# Pairing a minibinder with a strand of signal peptidase I

An aspartate sat midway along one strand of Gloeobacter signal peptidase I, the only acidic residue in a stretch of hydrophobic, polar and basic side chains. An 88-residue minibinder was modelled against this stretch. All structures and outcomes were computed rather than measured, with each effect judged by comparing predicted interfaces.

Target sequence: MGRMQRFVLCGFALGLVGCALQTDIRLRKMPDSGMEPTIRAQEVVRENFDALEKRPPGRFDLVVVKDPDKPDETTIRRVIALPGELVQVSAYRASVGGRSLDEPFISTQPATEDGAPRPKAEFGPLTVPADEYFVLGDNRAAASDNRRWKRSSVPVKDILAVVER

Starting binder: MRVRIKKRDIYIEIEFKDGEELEELAKKAKPALRRLAESDISEVYIRFTFDGPDYTDEVREFMARILRLIREIMEEGRDKNEFEEDFQ

Structure prediction before any mutation:
Amino acid sequence: MGRMQRFVLCGFALGLVGCALQTDIRLRKMPDSGMEPTIRAQEVVRENFDALEKRPPGRFDLVVVKDPDKPDETTIRRVIALPGELVQVSAYRASVGGRSLDEPFISTQPATEDGAPRPKAEFGPLTVPADEYFVLGDNRAAASDNRRWKRSSVPVKDILAVVER
Amino acid sequence: MRVRIKKRDIYIEIEFKDGEELEELAKKAKPALRRLAESDISEVYIRFTFDGPDYTDEVREFMARILRLIREIMEEGRDKNEFEEDFQ
Repeated sequence: MGRMQRFVLCGFALGLVGCALQTDIRLRKMPDSGMEPTIRAQEVVRENFDALEKRPPGRFDLVVVKDPDKPDETTIRRVIALPGELVQVSAYRASVGGRSLDEPFISTQPATEDGAPRPKAEFGPLTVPADEYFVLGDNRAAASDNRRWKRSSVPVKDILAVVER
Repeated sequence: MRVRIKKRDIYIEIEFKDGEELEELAKKAKPALRRLAESDISEVYIRFTFDGPDYTDEVREFMARILRLIREIMEEGRDKNEFEEDFQ
């Protein structure tokens, strides 16, 4: 579901037009483990579909994104780099514009005994294209995100909602 | 309040009207939330609308209560008695 424009109808004359507000929320179970420990797999999360009508995605926002590798599915990731920024990942930790980010929310512990390939500990450098964002899971050693997806950044049109905690 | 189920998607629409008491809205909401509690659900869409320029603090608190109740239903299969108690 793409972003939809919202109407606020305000009255200009007595009794002709009223103001109406609309707030669209989804409650759903987290579909993967990519945001652990911040969001556990199967944890019910609150997704606000109106937040991005007011402002663009910000750094460190938790966002609902279309999965580039699974076209009918969405997941939740954290915005790490904004349009035009130079991003790099070293030892699972992100740097933007050559400066390490303060990332107290991540886990870098490797997955054990599941046999799955680990996501890249290293990525970039990449200059994020205009109107695109670089997103990562907080579960840095396990998440599928822009380090592994067939797209290395997400167009803003594919960022559908902001997760509220 | 309207509830629609389509391919396991639950859609709840809650309209706040000027001058409508929240107790009356809660009475209207109970049947839909009972139906939700009887379903095995993984996602719920909720639309709140308000006939006015901004939500009041009382309406915002009511919205938060509804969202918390729905979350609890989704996480634990909350039974009807706890649902009714939360609206009293």

The binder's third strand lay alongside the target's, with binder V44, I46, F48 and F50 making backbone hydrogen bonds to target L27, I25, T23 and L21, respectively. Binder E43 and R47 formed salt bridges with target R26 and D24, while the binder's second helix covered a patch around target L27 and V44.

Each design carried replacements in the binder and was compared with the baseline, the best sequence up to that point.

## Design 1

S to Y at position 42 and R to S at position 47 were predicted to impair binding severely. In the loop, Y42 rested against target K29, where serine had made a backbone hydrogen bond. On the third strand, S47 hydrogen-bonded to target Q22 and D24 but, being neutral, could not keep the salt bridge. The pose also shifted.

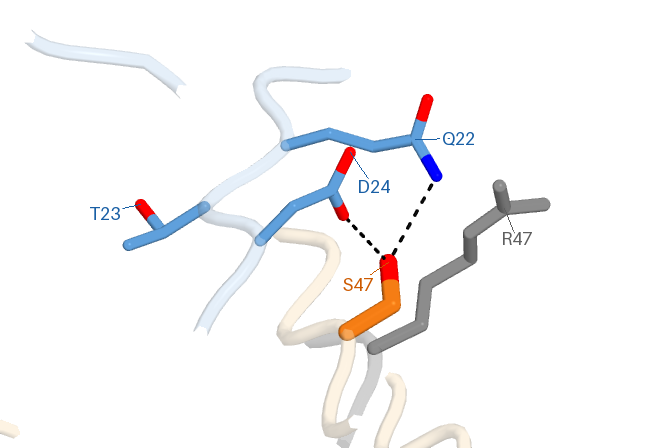
R to S at position 47, with the old side chain gray, the new one orange and target Q22, T23 and D24 blue. Dashes in these pictures mark polar contacts in a single prediction; some don't hold up in repeat predictions, and the text doesn't count them.

## Design 2

With R to G at position 47 and G to A at position 52, the modelled interface deteriorated sharply. Glycine gave up arginine's packing and its bridge to target D24, and binder T49 and Y55 lost contacts too. Loop residue A52 kept its backbone bond to target C19 and added packing against target L21, apparently little compensation.

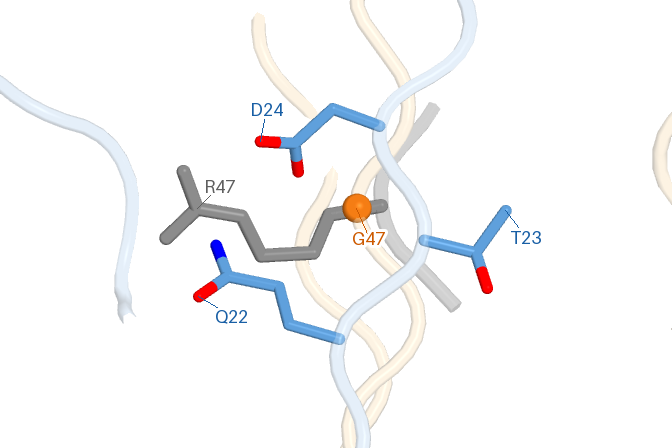
R to G at position 47, beside target Q22, T23 and D24.

## Design 3

K to E at position 30 and I to V at position 46 were predicted to improve binding, and both entered the baseline. Position 30, in the first helix, had no stable target contact either way. The smaller V46 kept its backbone bond to target I25 but no longer reached target L27.

Binder D40 gained a salt bridge to target K29, and binder F48 and T49 added contacts along the strand, although binder E75 left target V44. The strands may have settled together better, but neither replacement could be credited alone.

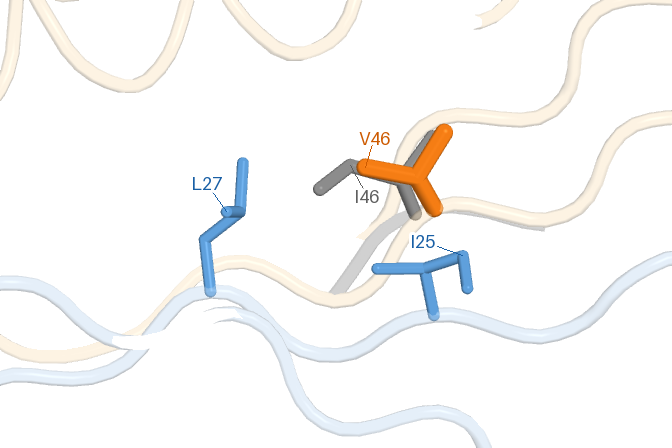
I to V at position 46, near target I25 and L27.

## Design 4

The combination of I to M at position 14 and Y to R at position 45 made the modelled interface deteriorate. Position 14, in the second strand, stayed out of regular contact. Y45 had packed against and hydrogen-bonded to target R26, whereas R45 turned to target D24 and F49. Its new salt bridge may have been a poor trade, since binder R47 already paired with that aspartate.

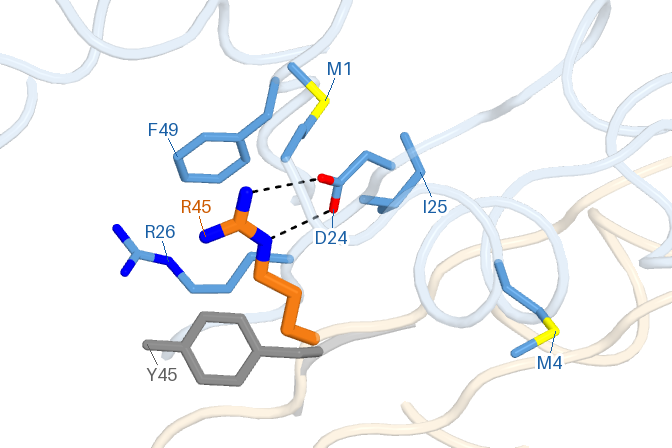
Y to R at position 45, among target M1, M4, D24, I25, R26 and F49.

## Design 5

V to W at position 46 and Y to Q at position 55 were predicted to impair binding greatly. V46 had paired with target I25, and loop residue Y55 had engaged target L21 and T23. The new binder could not be placed reliably, so crowding by tryptophan and loss of tyrosine's ring remained only possible explanations.

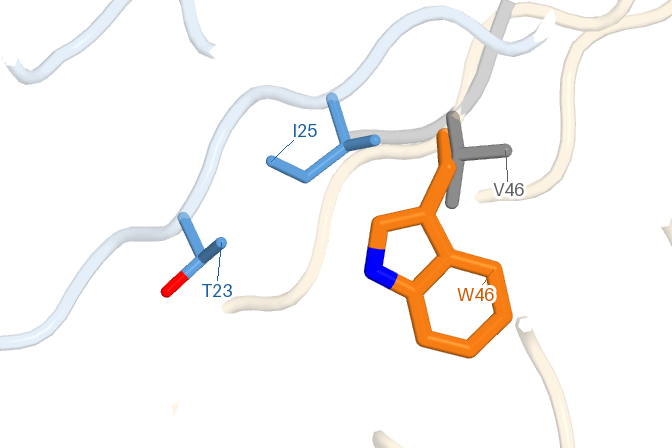
V to W at position 46, with target T23 and I25.

## Design 6

After R to P at position 47 and F to M at position 48, the modelled interface deteriorated markedly. Proline only grazed the target, losing arginine's contacts with target R6, Q22 and D24. M48 kept the backbone bond to target T23, but binder T49 and Y55 lost hydrogen bonds. Proline lacks an amide hydrogen and fits strands poorly, which may have compounded the loss of charge.

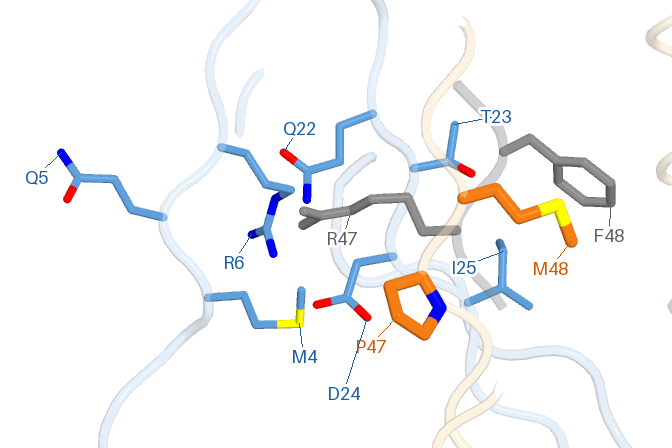
R to P at position 47 and F to M at position 48, with target R6, Q22, T23, D24 and I25.

## Design 7

With S to G at position 42 and F to E at position 83, the modelled interface improved, and this became the baseline. Binder positions 42 and 40 both lost their bonds to target K29, while binder E75 regained target V44. Position 83, in the second helix, made no lasting target contact before or after. These contacts did not readily explain the gain.

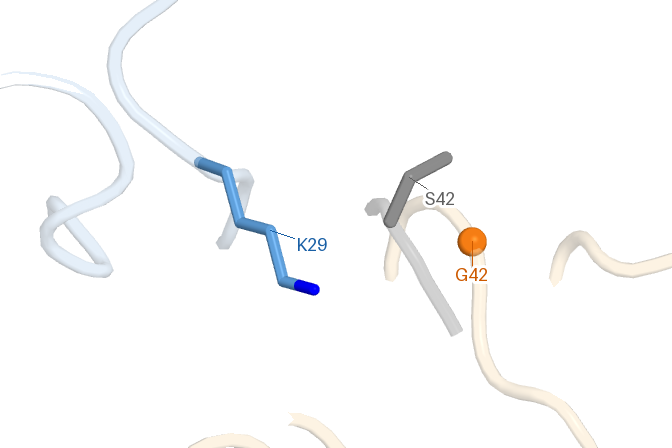
S to G at position 42, next to target K29.

## Design 8

Y to R at position 45 and F to R at position 48 were predicted to impair binding heavily. R45 bridged to target D24 while touching target R26, and R48 kept the backbone bond to target T23. However, the binder shifted, and its T49 and Y55 lost hydrogen bonds. Three consecutive arginines may have concentrated too much positive charge beside a strand with arginines of its own.

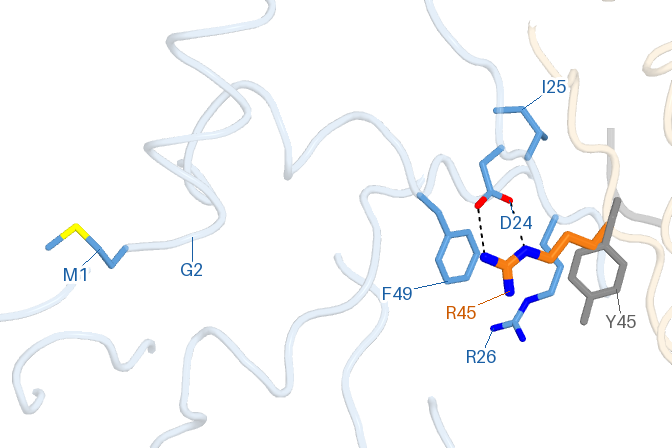
Y to R at position 45, near target M1, G2, D24, I25, R26 and F49.

## Design 9

A to L at position 26 and R to E at position 71 left predicted binding essentially unchanged, and neither was kept. Position 26, in the first helix, had no consistent target contact. On the second helix, R71 had bridged to target E43, whereas E71 bridged to target R46 and still touched target V44. With both charges available nearby, one pairing plausibly substituted for the other.

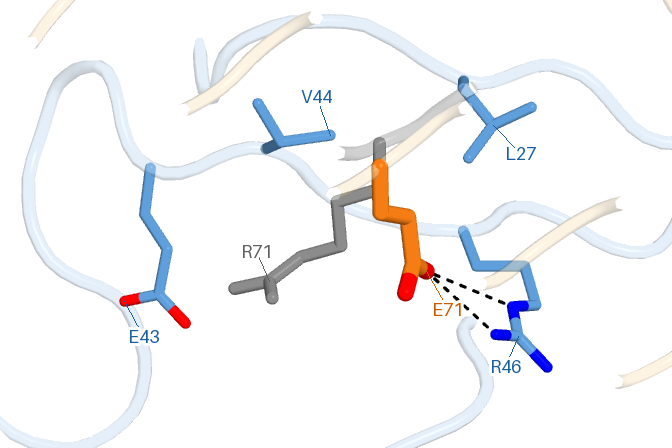
R to E at position 71, with target L27, E43, V44 and R46.

## Design 10

F to I at position 48, together with R to E at position 78, made the modelled interface deteriorate steeply. I48 retained the backbone bond to target T23, and helix position 78 only brushed the target in either form. Binder T49 lost its hydrogen bond, while binder M63 reached target T23. Such small differences left the outcome largely unexplained, though phenylalanine may have supported the binder's own fold.

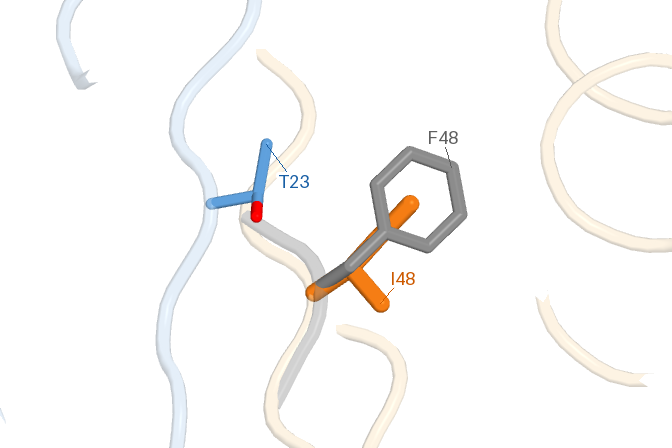
F to I at position 48, beside target T23.

## Design 11

R to L at position 47 and F to I at position 48 were predicted to impair binding drastically. No dependable pose emerged, so new contacts could not be read. Leucine could not have reproduced arginine's salt bridge to target D24, but its effect was inseparable from that of its neighbour.

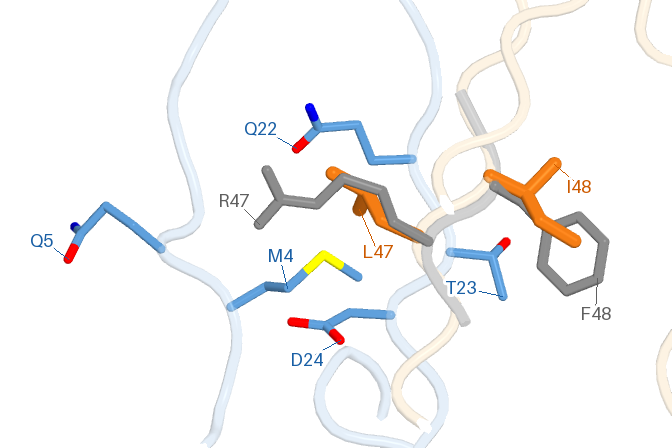
R to L at position 47 and F to I at position 48, with target M4, Q5, Q22, T23 and D24.

## Design 12

With R to Q at position 34 and F to K at position 50, the modelled interface held roughly steady, and the baseline stayed. Position 34, in the first helix, never engaged the target consistently. K50 made the same backbone bond to target L21 as F50, which probably explains why so different a side chain was tolerated.

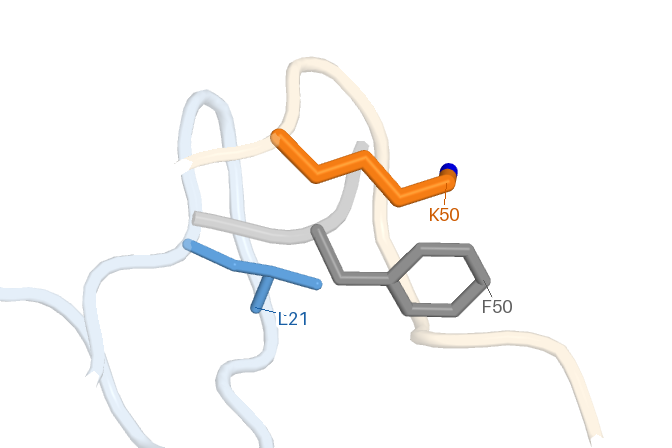
F to K at position 50, next to target L21.

## Design 13

L to R at position 36 and R to L at position 47 were predicted to impair binding. Neither residue at position 36, in the first helix, made stable target contact. L47 preserved packing against target Q22 and D24 without the salt bridge. This suggested that packing alone was insufficient, although R36 could also have disturbed the binder.

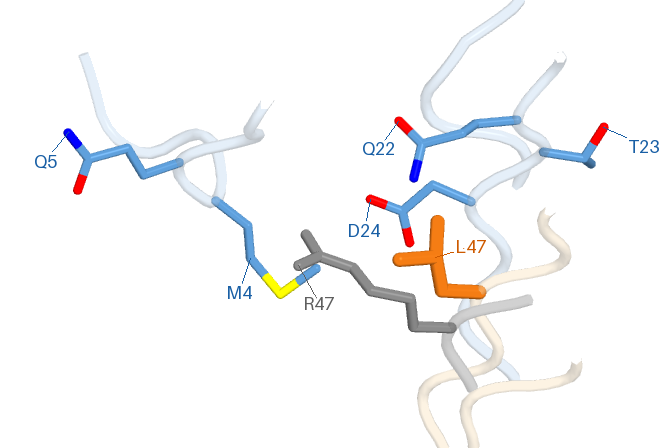
R to L at position 47, among target M4, Q5, Q22, T23 and D24.

## Design 14

Following L to D at position 67 and R to E at position 78, the modelled interface deteriorated. Both helix residues gained salt bridges, D67 with target R46 and E78 with target K29. Yet leucine's packing against target I25 disappeared, as did that of binder E75 against target V44. The new charge pairs seemingly could not repay the lost hydrophobic contact.

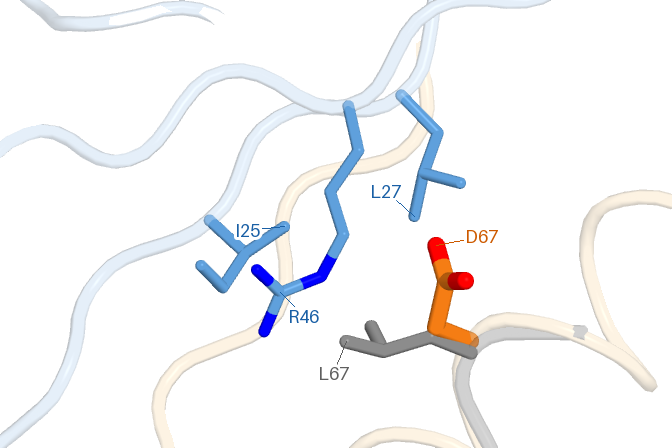
L to D at position 67, near target I25, L27 and R46.

## Design 15

M to G at position 74 and E to K at position 75 were predicted to impair binding severely. M74 had covered target L27 and V44, and E75 had also leaned on that valine. Neither new residue held a contact, and binder R71 lost the valine too. Uncovering this patch was a likely cause, and glycine may also have loosened the helix.

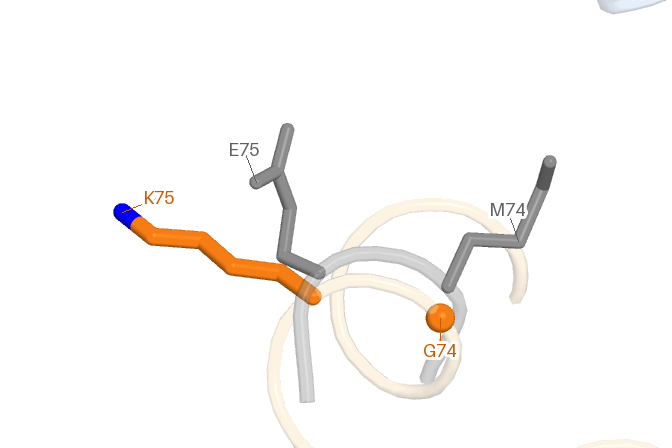
M to G at position 74 and E to K at position 75, with the old binder overlaid on the new pose and no target residue near enough to draw.

## The resulting binder

Design 7 was the best overall, with a confidently modelled interface and better predicted binding than the start. It carried K to E at position 30, S to G at position 42, I to V at position 46 and F to E at position 83.

Final binder: MRVRIKKRDIYIEIEFKDGEELEELAKKAEPALRRLAESDIGEVYVRFTFDGPDYTDEVREFMARILRLIREIMEEGRDKNEEEEDFQ

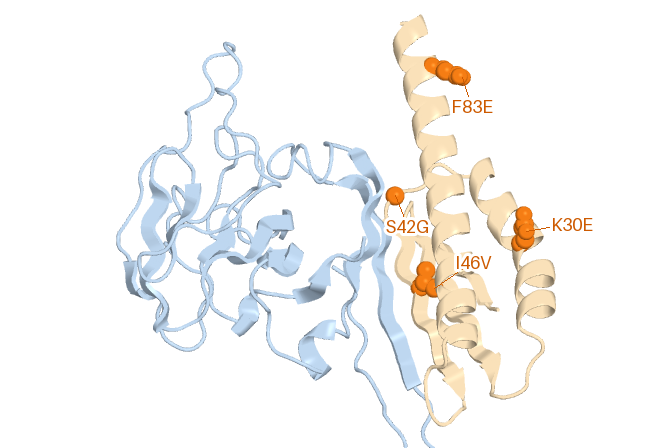
The final complex, with the target pale blue, the binder pale orange and side chains that differ from the start as orange spheres.

## What the target asked of a binder

Because replacements came in pairs, preferences at single positions remained inferences. The predictions favored an intact strand, paired through the backbone at binder positions 44, 46, 48 and 50. Compact valine suited position 46, and position 50 tolerated lysine. Every design that replaced binder R47 or F48 fared worse, pointing to a long, positive side chain opposite target D24 with phenylalanine beside it. Binder E43 and Y45 supplied an acid and a ring against target R26, while binder T49 and Y55 hydrogen-bonded to target Q22 and T23.

On the second helix, the predictions favored hydrophobic side chains at positions 67, 70 and 74 over target I25, L27 and V44, with binder E75 alongside and either charge at position 71. They argued against proline, tryptophan at position 46 or clustered arginines in the pairing strand, and against trading the helix's hydrophobic packing for extra salt bridges.